Side-chain replacements in a minibinder for a DUF4325 domain-containing protein

The starting design is a minibinder of 65 residues in three helices, with its first two helices set against a DUF4325 domain-containing protein from Gammaproteobacteria. Every structure and every judgment of binding here comes from computation, and none from experiment.

Target sequence: MKTKKLKNIVVTDFHPKPYGRYTTDGPGCELSSGEVFRDKVLAPALRDYDLVHVDLTGYNRYGRSFLDEAFGGLIRESGFNYQELKEKLTYDHESVKSILQVIDERIEAAERDRNS

Starting binder sequence: SYAEEYEELLPEFDQLAIQGKMTADDADTLERIEMVAEASGTVTEANFRALEDFFLRIIRRLAAQ

Structure prediction before any mutation:
């Protein structure tokens, strides 16, 4: 029986105040942006582990641009499809549940665009 | 100072987010305001007025609902 490898990612460990879509959006975005989080942390974890959980707790004001690039960008830019993400990726925020709805919606939108 | 007023207003946005009263589009707007303030090096009157005007716009939207 195989044991699934699990990775837990705490977003505030990546950056205490994640913001921006692209590395070039503004001051500090080369360290804080959705593009950087996706490319340096999230996509590599999804390739290396069977299950990846993203804990968004600790910061409450994630913008749509950050969430869309970090998560929707997995499909648009990192080569994943919706089924793979459903099988491997989970995410949560203890306080601000509306963030999860945005993530759900941006992943679904990226999959629709991939199938157009 | 405008820097003090600016810093005193930011927690109000965090409270709005916790209460589910701040959309992800609102968070993008706040982010842009903060990027401008950071680029200025110091918080100017214009930076504070932009933050305050945005806060009041959210409050007016909520009151109209």
């Amino acid at each position: 029986m195989k044991t699934k490898k699990l990775k837990n990612i705490v977003v505030t460990d990546f950056h205490p105040k994640p913001y921006g879509r692209y590395t070039t959006d503004g001051p500090g975005c080369e360290l804080s942006s959705g593009e950087v989080f996706r490319d340096k942390v999230l996509a590599p974890a999804l390739r290396d582990y069977d299950l990846v959980h993203v804990d968004l707790t600790g910061y409450n004001r994630y913008g749509r641009s950050f969430l869309d690039e970090a998560f929707g960008g997995l499909i648009r830019e990192s080569g994943f499809n919706y089924q793979e993400l459903k099988e491997k990726l989970t995410y949560d925020h203890e306080s601000v549940k509306s963030i999860l709805q945005v993530i759900d919606e941006r992943i679904e939108a990226a999959e629709r665009d991939r199938n157009s | 100072s405008y820097a003090e007023e600016y810093e005193e207003l930011l927690p109000e946005f965090d409270q709005l987010a916790i209460q589910g009263k701040m959309t992800a589009d609102d968070a993008d707007t706040l982010e842009r305001i903060e990027m401008v303030a950071e680029a200025s090096g110091t918080v100017t009157e214009a930076n504070f007025r932009a933050l305050e005007d945005f806060f009041l716009r959210i409050i007016r939207r909520l009151a109209a609902q």

On binder helix 1, Asp14 forms a hydrogen bond with target Asn60 and a salt bridge with target Arg61, while Ala17 rests on the same asparagine. The binder's Met22, in the connecting loop, and Leu30, in helix 2, both lie against that arginine. Early in helix 2, Ala24 touches target Arg64 and Val102 and shares a backbone hydrogen bond with the former. Binder Asp28 sits against target Gly63 and Arg64, hydrogen bonding to the backbone of target Arg64 and Ser65 and to the serine side chain. Farther along, binder Glu31 and Met35 meet target Tyr19, and binder Glu34 pairs with target Lys17.

Each variant is made from the best design so far, called the template.

The first variant is I18T/D28G. Binder Ile18 only grazes target Asn60 and Val96, whereas Asp28 makes the hydrogen bonds just described. Per the model, binding moves downward, and the starting design remains the template. The variant cannot be placed on the target with confidence. Glycine has no side chain to accept those bonds, which is a likely cause, although the two replacements are not separated.

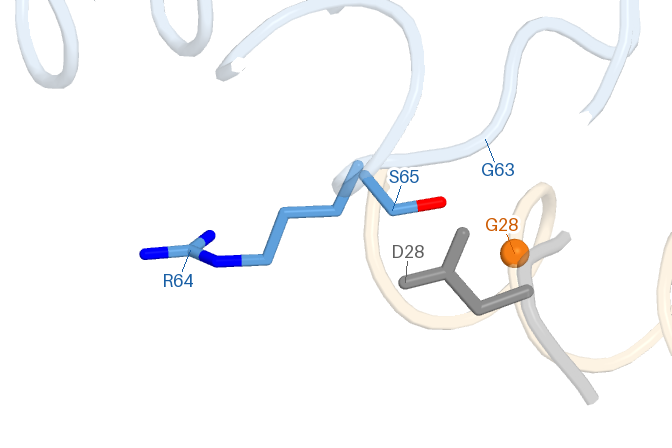
D28G beside target Gly63, Arg64 and Ser65, with the old side chain in gray, the new residue in orange and target residues in blue. In every panel, a dashed line is a polar contact in that particular model; only those that persist from model to model count as bonds in the text.

M22F changes the loop methionine that lies against target Arg61. Swapped into the template, it is predicted to boost binding, and it is carried forward. Phe22 touches the same arginine. A flat, relatively rigid ring probably offers a better surface than flexible methionine, and aromatic rings can also attract the positive charge of a guanidinium group.

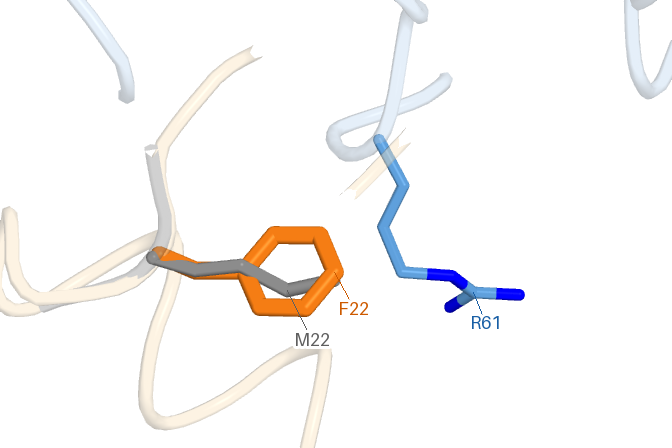
M22F beside target Arg61.

F22D/A27Y replaces two binder residues that both contact target Arg61. In terms of predicted binding, the pair makes the binder far inferior to the template and is dropped. No reliable pose emerges. Aspartate might complement the arginine's charge, but it gives up the ring's packing surface, and tyrosine may be too large for the space around Ala27. Either could be responsible.

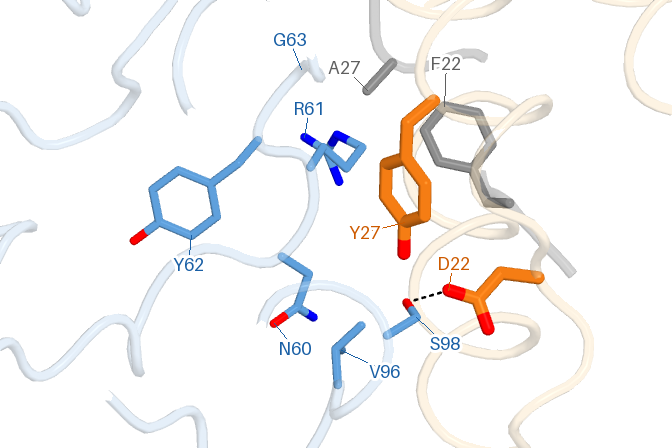
A27Y and F22D with target Asn60, Arg61, Tyr62, Gly63, Val96 and Ser98.

L51A shortens a helix 3 leucine that has no lasting contact with the target. Modelled binding moves upward, and this variant becomes the template. Ala51 makes no lasting contact either, while binder Leu30 leaves target Arg61 and binder Glu34 loses its salt bridge to target Lys17. The contacts do not explain the gain.

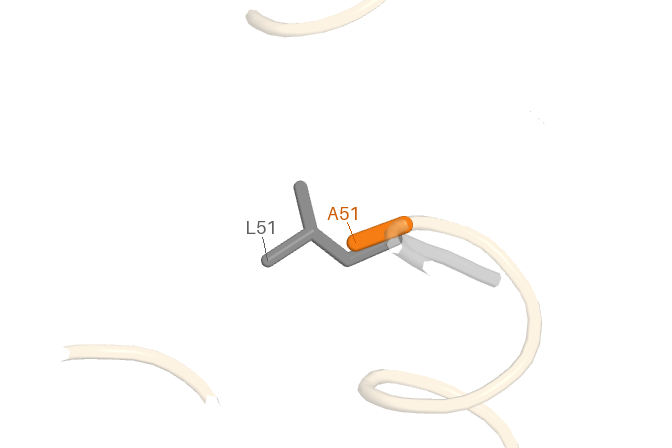
L51A, with no target residue near enough to draw.

D53S removes a negative charge from helix 3, at another position outside the interface. The change is computed to strengthen binding and is kept. Ser53 also stays clear of the target, so any benefit is presumably indirect.

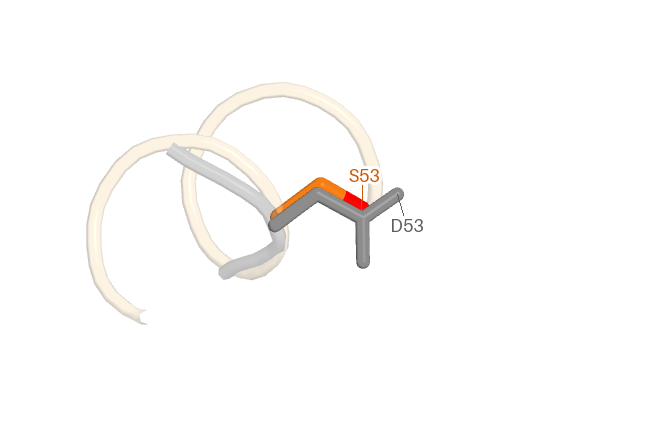
D53S, with no target residue within drawing range.

P11K/E38V replaces a helix 1 proline that does not engage the target and a helix 2 glutamate that rests on target Pro27. The resulting binder is expected to be superior to the template, and both replacements are retained. Lys11 finds no steady partner, and Val38 keeps the contact with target Pro27. Valine may suit that nonpolar ring better than a charged side chain does, and removing a proline may steady helix 1, but neither effect is isolated.

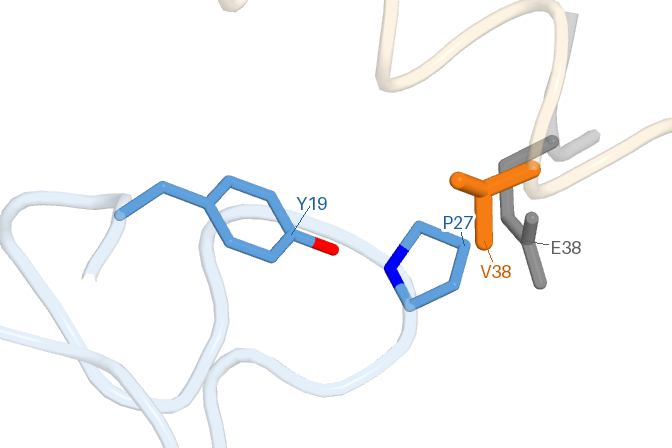
E38V with target Tyr19 and Pro27.

E31A trims a glutamate that lies against target Tyr19 and hydrogen bonds to the backbone of target Gly20. Per the model, binding rises, and Ala31 joins the template. The alanine only brushes the tyrosine, but binder Met35 now reaches target Gly26 and Cys29. The lost hydrogen bond may not have repaid the cost of taking a carboxylate out of water, and the smaller residue may let helix 2 settle against this target loop.

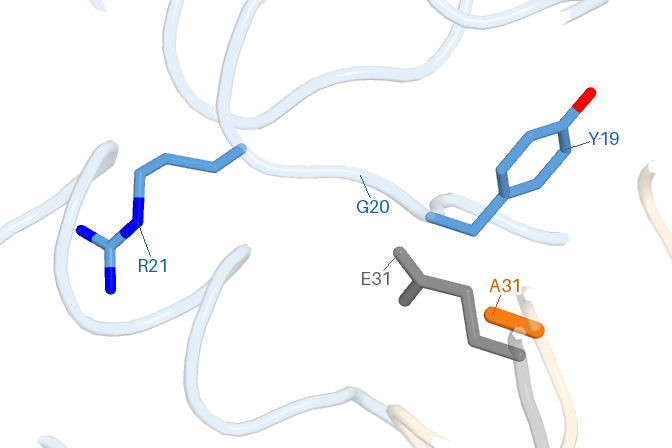
E31A with target Tyr19, Gly20 and Arg21.

D28Y puts an aromatic ring in place of the aspartate that fits against target Gly63, Arg64 and Ser65 and hydrogen bonds to the latter two. The change severely impairs predicted binding and is discarded. Tyr28 merely skims target Gly63 and Ser65, without the hydrogen bonds. Binder Met35 also loses target Cys29, and Val38 loses target Pro27. Target Arg64 and Ser65 begin a helix, where exposed backbone NH groups typically welcome a small, negatively charged acceptor. Tyrosine is probably too bulky for that role and lacks the charge.

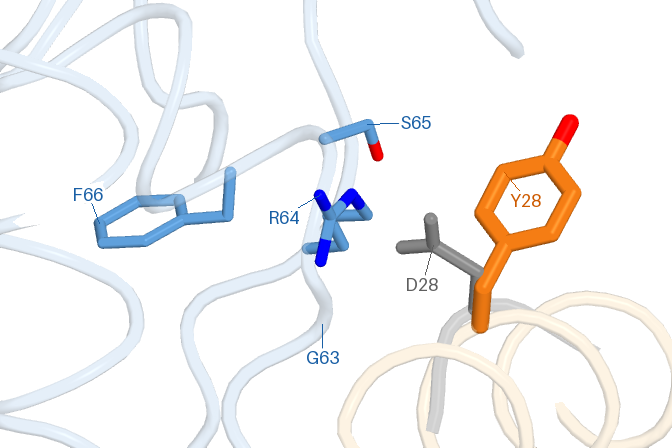
D28Y with target Gly63, Arg64, Ser65 and Phe66.

D14L/F22L places leucine at two positions around target Arg61. Binder Asp14 supplies the salt bridge to it and a hydrogen bond to target Asn60, while Phe22 supplies packing. The binder is predicted to be far inferior to the template, which stands. The model finds no dependable placement for it. Leucine can make neither of the aspartate's polar interactions, though loss of the ring may contribute too.

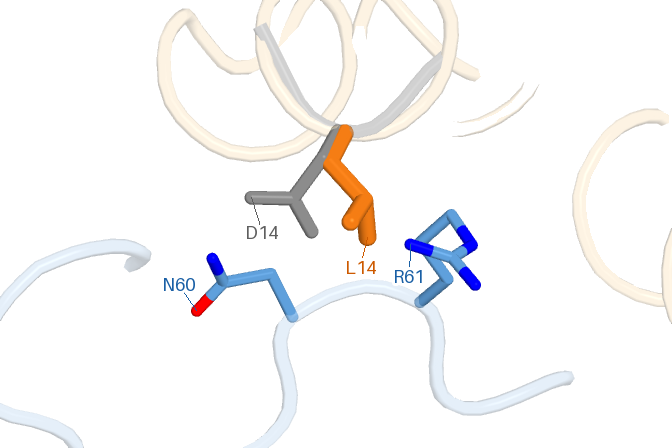
D14L with target Asn60 and Arg61, the variant laid onto the template's pose.

D14I changes that aspartate alone, the partner of target Asn60 and Arg61. Computed binding falls steeply, and the template is unchanged. Again the pose is uncertain. Since Phe22 is still present, the replacement at position 14 is sufficient for the loss, most likely because it removes the salt bridge and hydrogen bond.

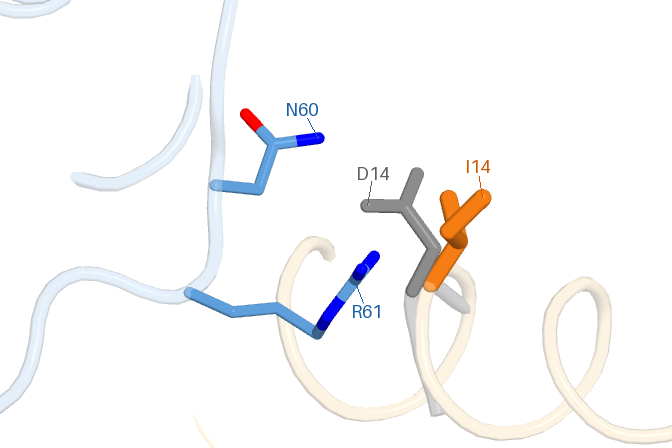
D14I with target Asn60 and Arg61, the variant superimposed on the template's pose.

E34I replaces a helix 2 glutamate that now has only a glancing contact with target Arg61. Swapped into the template, it greatly weakens modelled binding and is not kept. The variant has no trustworthy pose, which so light a contact does not explain. The negative charge may matter near target Lys17 and Arg61, or a beta-branched residue may sit poorly here.

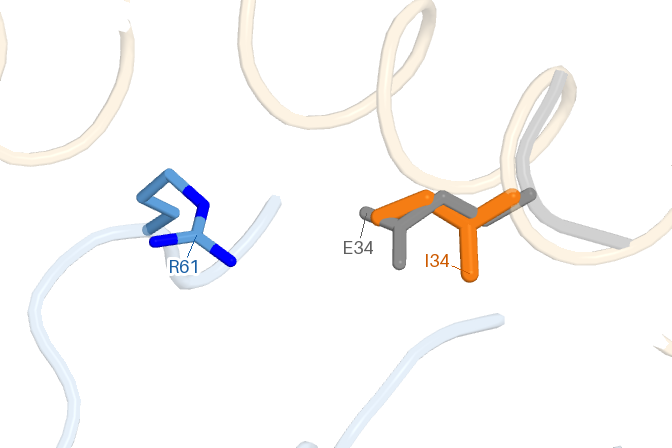
E34I with target Arg61, the variant laid onto the template's pose.

L62A shortens a leucine near the end of binder helix 3 that has no steady target partner. In predicted binding the variant is on par with the template, so the leucine stays. Ala62 likewise lies outside the interface. Binder Leu10 gains a contact with target Arg61 while Asp14 loses its hydrogen bond to target Asn60, changes that may be minor or may offset each other.

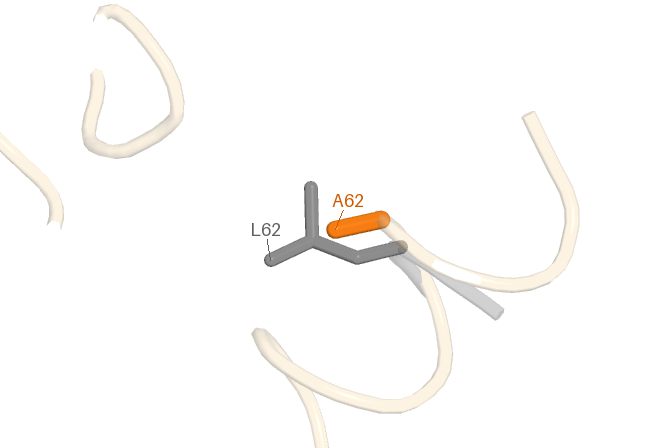
L62A, with no target residue close enough to show.

D28Q substitutes a longer, neutral amide for the aspartate bonded to target Arg64 and Ser65. Per the model, binding drops sharply, and Asp28 is retained. Gln28 still hydrogen bonds to the serine's backbone and side chain, but no longer to the arginine's backbone. The binder shifts, parting Asp14 from target Asn60 and Val38 from target Pro27. Polarity alone seems insufficient, and the site probably depends on the length and charge of aspartate.

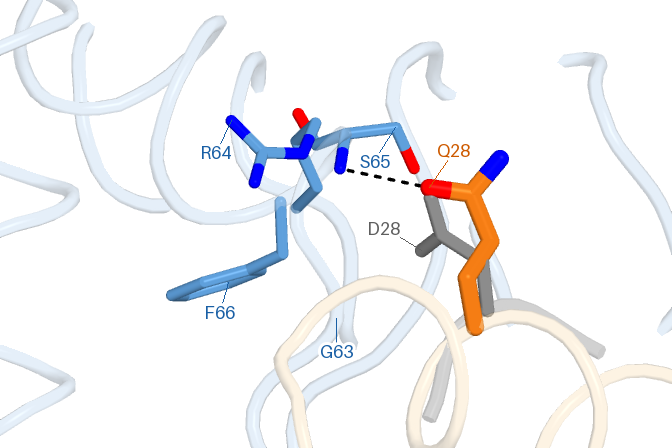
D28Q with target Gly63, Arg64, Ser65 and Phe66.

F22Q/A39F replaces the ring on target Arg61 and a helix 2 alanine that rests on target Pro27. Together the changes are predicted to impair binding, and neither is kept. Gln22 holds no steady contact, and Phe39, despite its size, hardly reaches the proline. Binder Leu10, Phe13 and Asp14 now pack against target Arg61, but Asp14 and Ala17 lose their hold on target Asn60, and Met35 leaves target Cys29. The new packing apparently fails to compensate, though the blame cannot be assigned to one replacement.

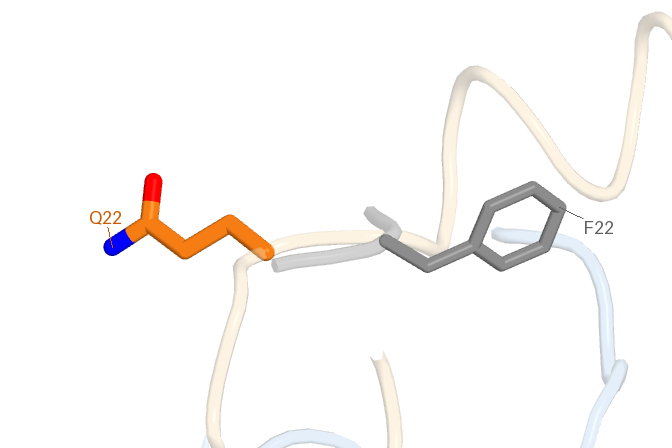
F22Q, with the template laid onto the variant's pose and no target residue near enough to draw.

D14S/F22L exchanges the aspartate bonded to target Asn60 and Arg61 for a small polar residue, and the ring on that arginine for leucine. The binder is expected to be much inferior to the template and is set aside. Neither new residue keeps a steady contact, the pose shifts, and binder Met35 loses target Gly26. The result is consistent with the arginine favoring an acid and a ring as partners, but does not apportion the loss between them.

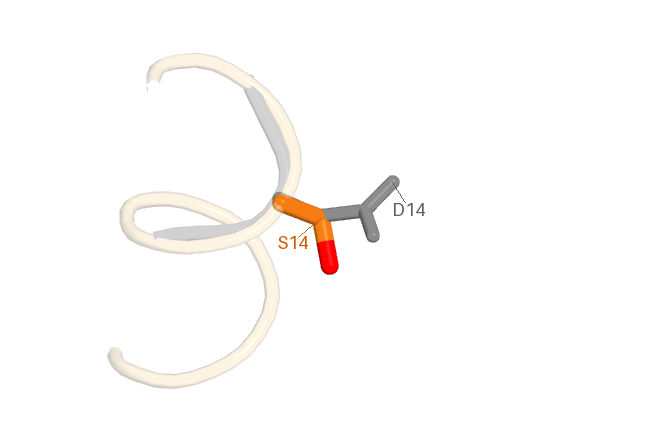
D14S, with the template superimposed on the variant's pose and no target residue within drawing range.

L10F enlarges a helix 1 leucine that lightly touches target Lys17 and Arg61. Modelled binding moves far downward, and Leu10 stays. The binder adopts a different pose, in which Phe10 just reaches target Ser65. The original arrangement may have no room for a ring at this edge of the interface.

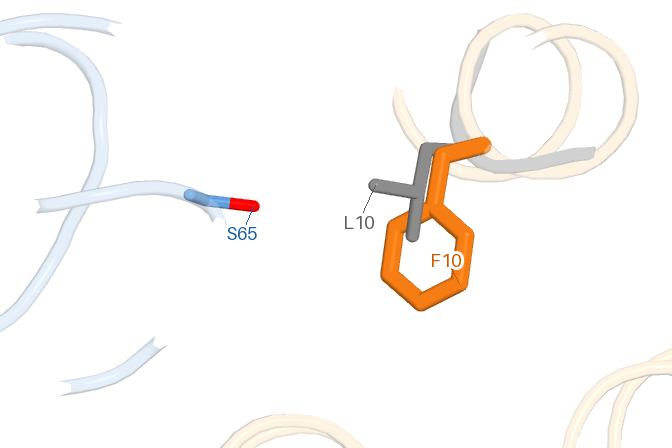
L10F with target Ser65, the template laid onto the variant's pose.

A37V/A39G changes two helix 2 alanines, of which Ala37 has no lasting target contact and Ala39 rests on target Pro27. The pair boosts predicted binding and enters the template. Val37 stays outside the interface, and Gly39 only grazes the proline. Binder Met35 trades target Gly26 for target Asp25. A small adjustment against this loop is plausible, but the contacts neither explain the gain clearly nor show which replacement produces it.

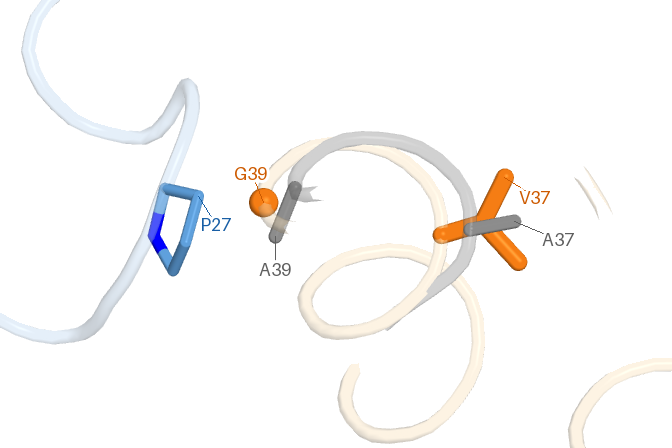
A39G and A37V with target Pro27.

D28Y is now made in this new template, where Asp28 still nestles against target Gly63, Arg64 and Ser65 with its hydrogen bonds intact. The binder is predicted to be far inferior, and the aspartate is kept. Tyr28 leans on target Ser65 but forms none of those bonds, suggesting that the changes farther along helix 2 have not relaxed the need for them.

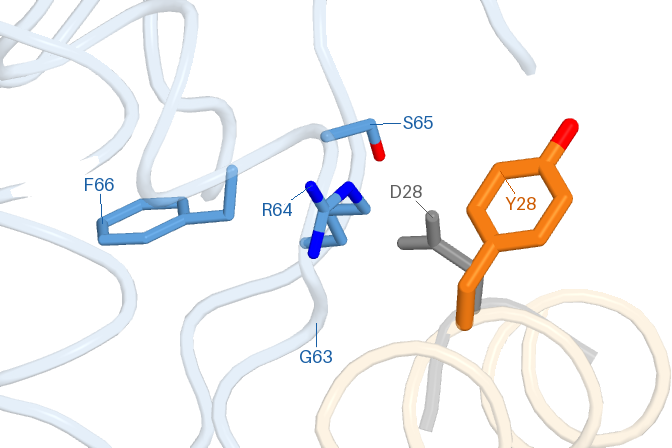
D28Y in the updated template, with target Gly63, Arg64, Ser65 and Phe66.

The best design overall carries P11K/M22F/E31A/A37V/E38V/A39G/L51A/D53S. It is predicted to bind far better than the starting design, and its interface is modelled with confidence.

Final binder sequence: SYAEEYEELLKEFDQLAIQGKFTADDADTLARIEMVVVGSGTVTEANFRAAESFFLRIIRRLAAQ

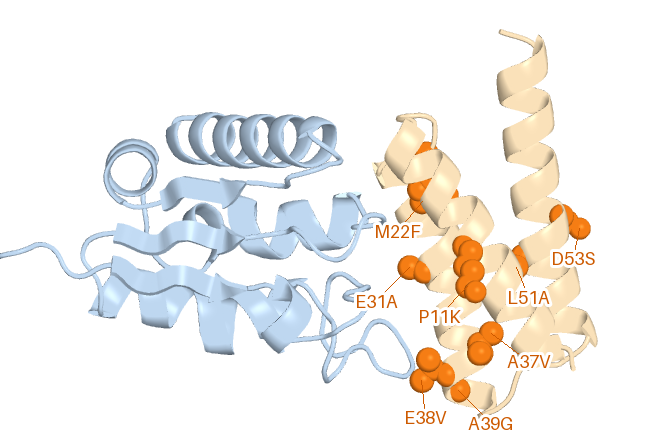
The whole final complex, with the target in pale blue, the binder in pale orange and side chains that differ from the start as orange spheres.

The predictions favor a binder anchored by two aspartates. Asp28 meets the start of the target helix at Arg64 and Ser65, supported by the backbone hydrogen bond from binder Ala24. Asp14 engages target Asn60 and Arg61. Around these anchors, the favored design has an aromatic Phe22 and a small Ala27 against target Arg61, with Ala17 against target Asn60. Along helix 2 it has a small residue at position 31 and nonpolar packing beyond, with Met35 on target Tyr19, Asp25 and Cys29 and Val38 on target Pro27. Ala51 and Ser53 are also favored, for reasons the contacts do not reveal.

The predictions argue against replacing either anchoring aspartate, even with glutamine at position 28, and against phenylalanine at position 10 or isoleucine at position 34. Every variant that gives up Phe22 is also predicted to bind less well than its template, although each carries a second replacement.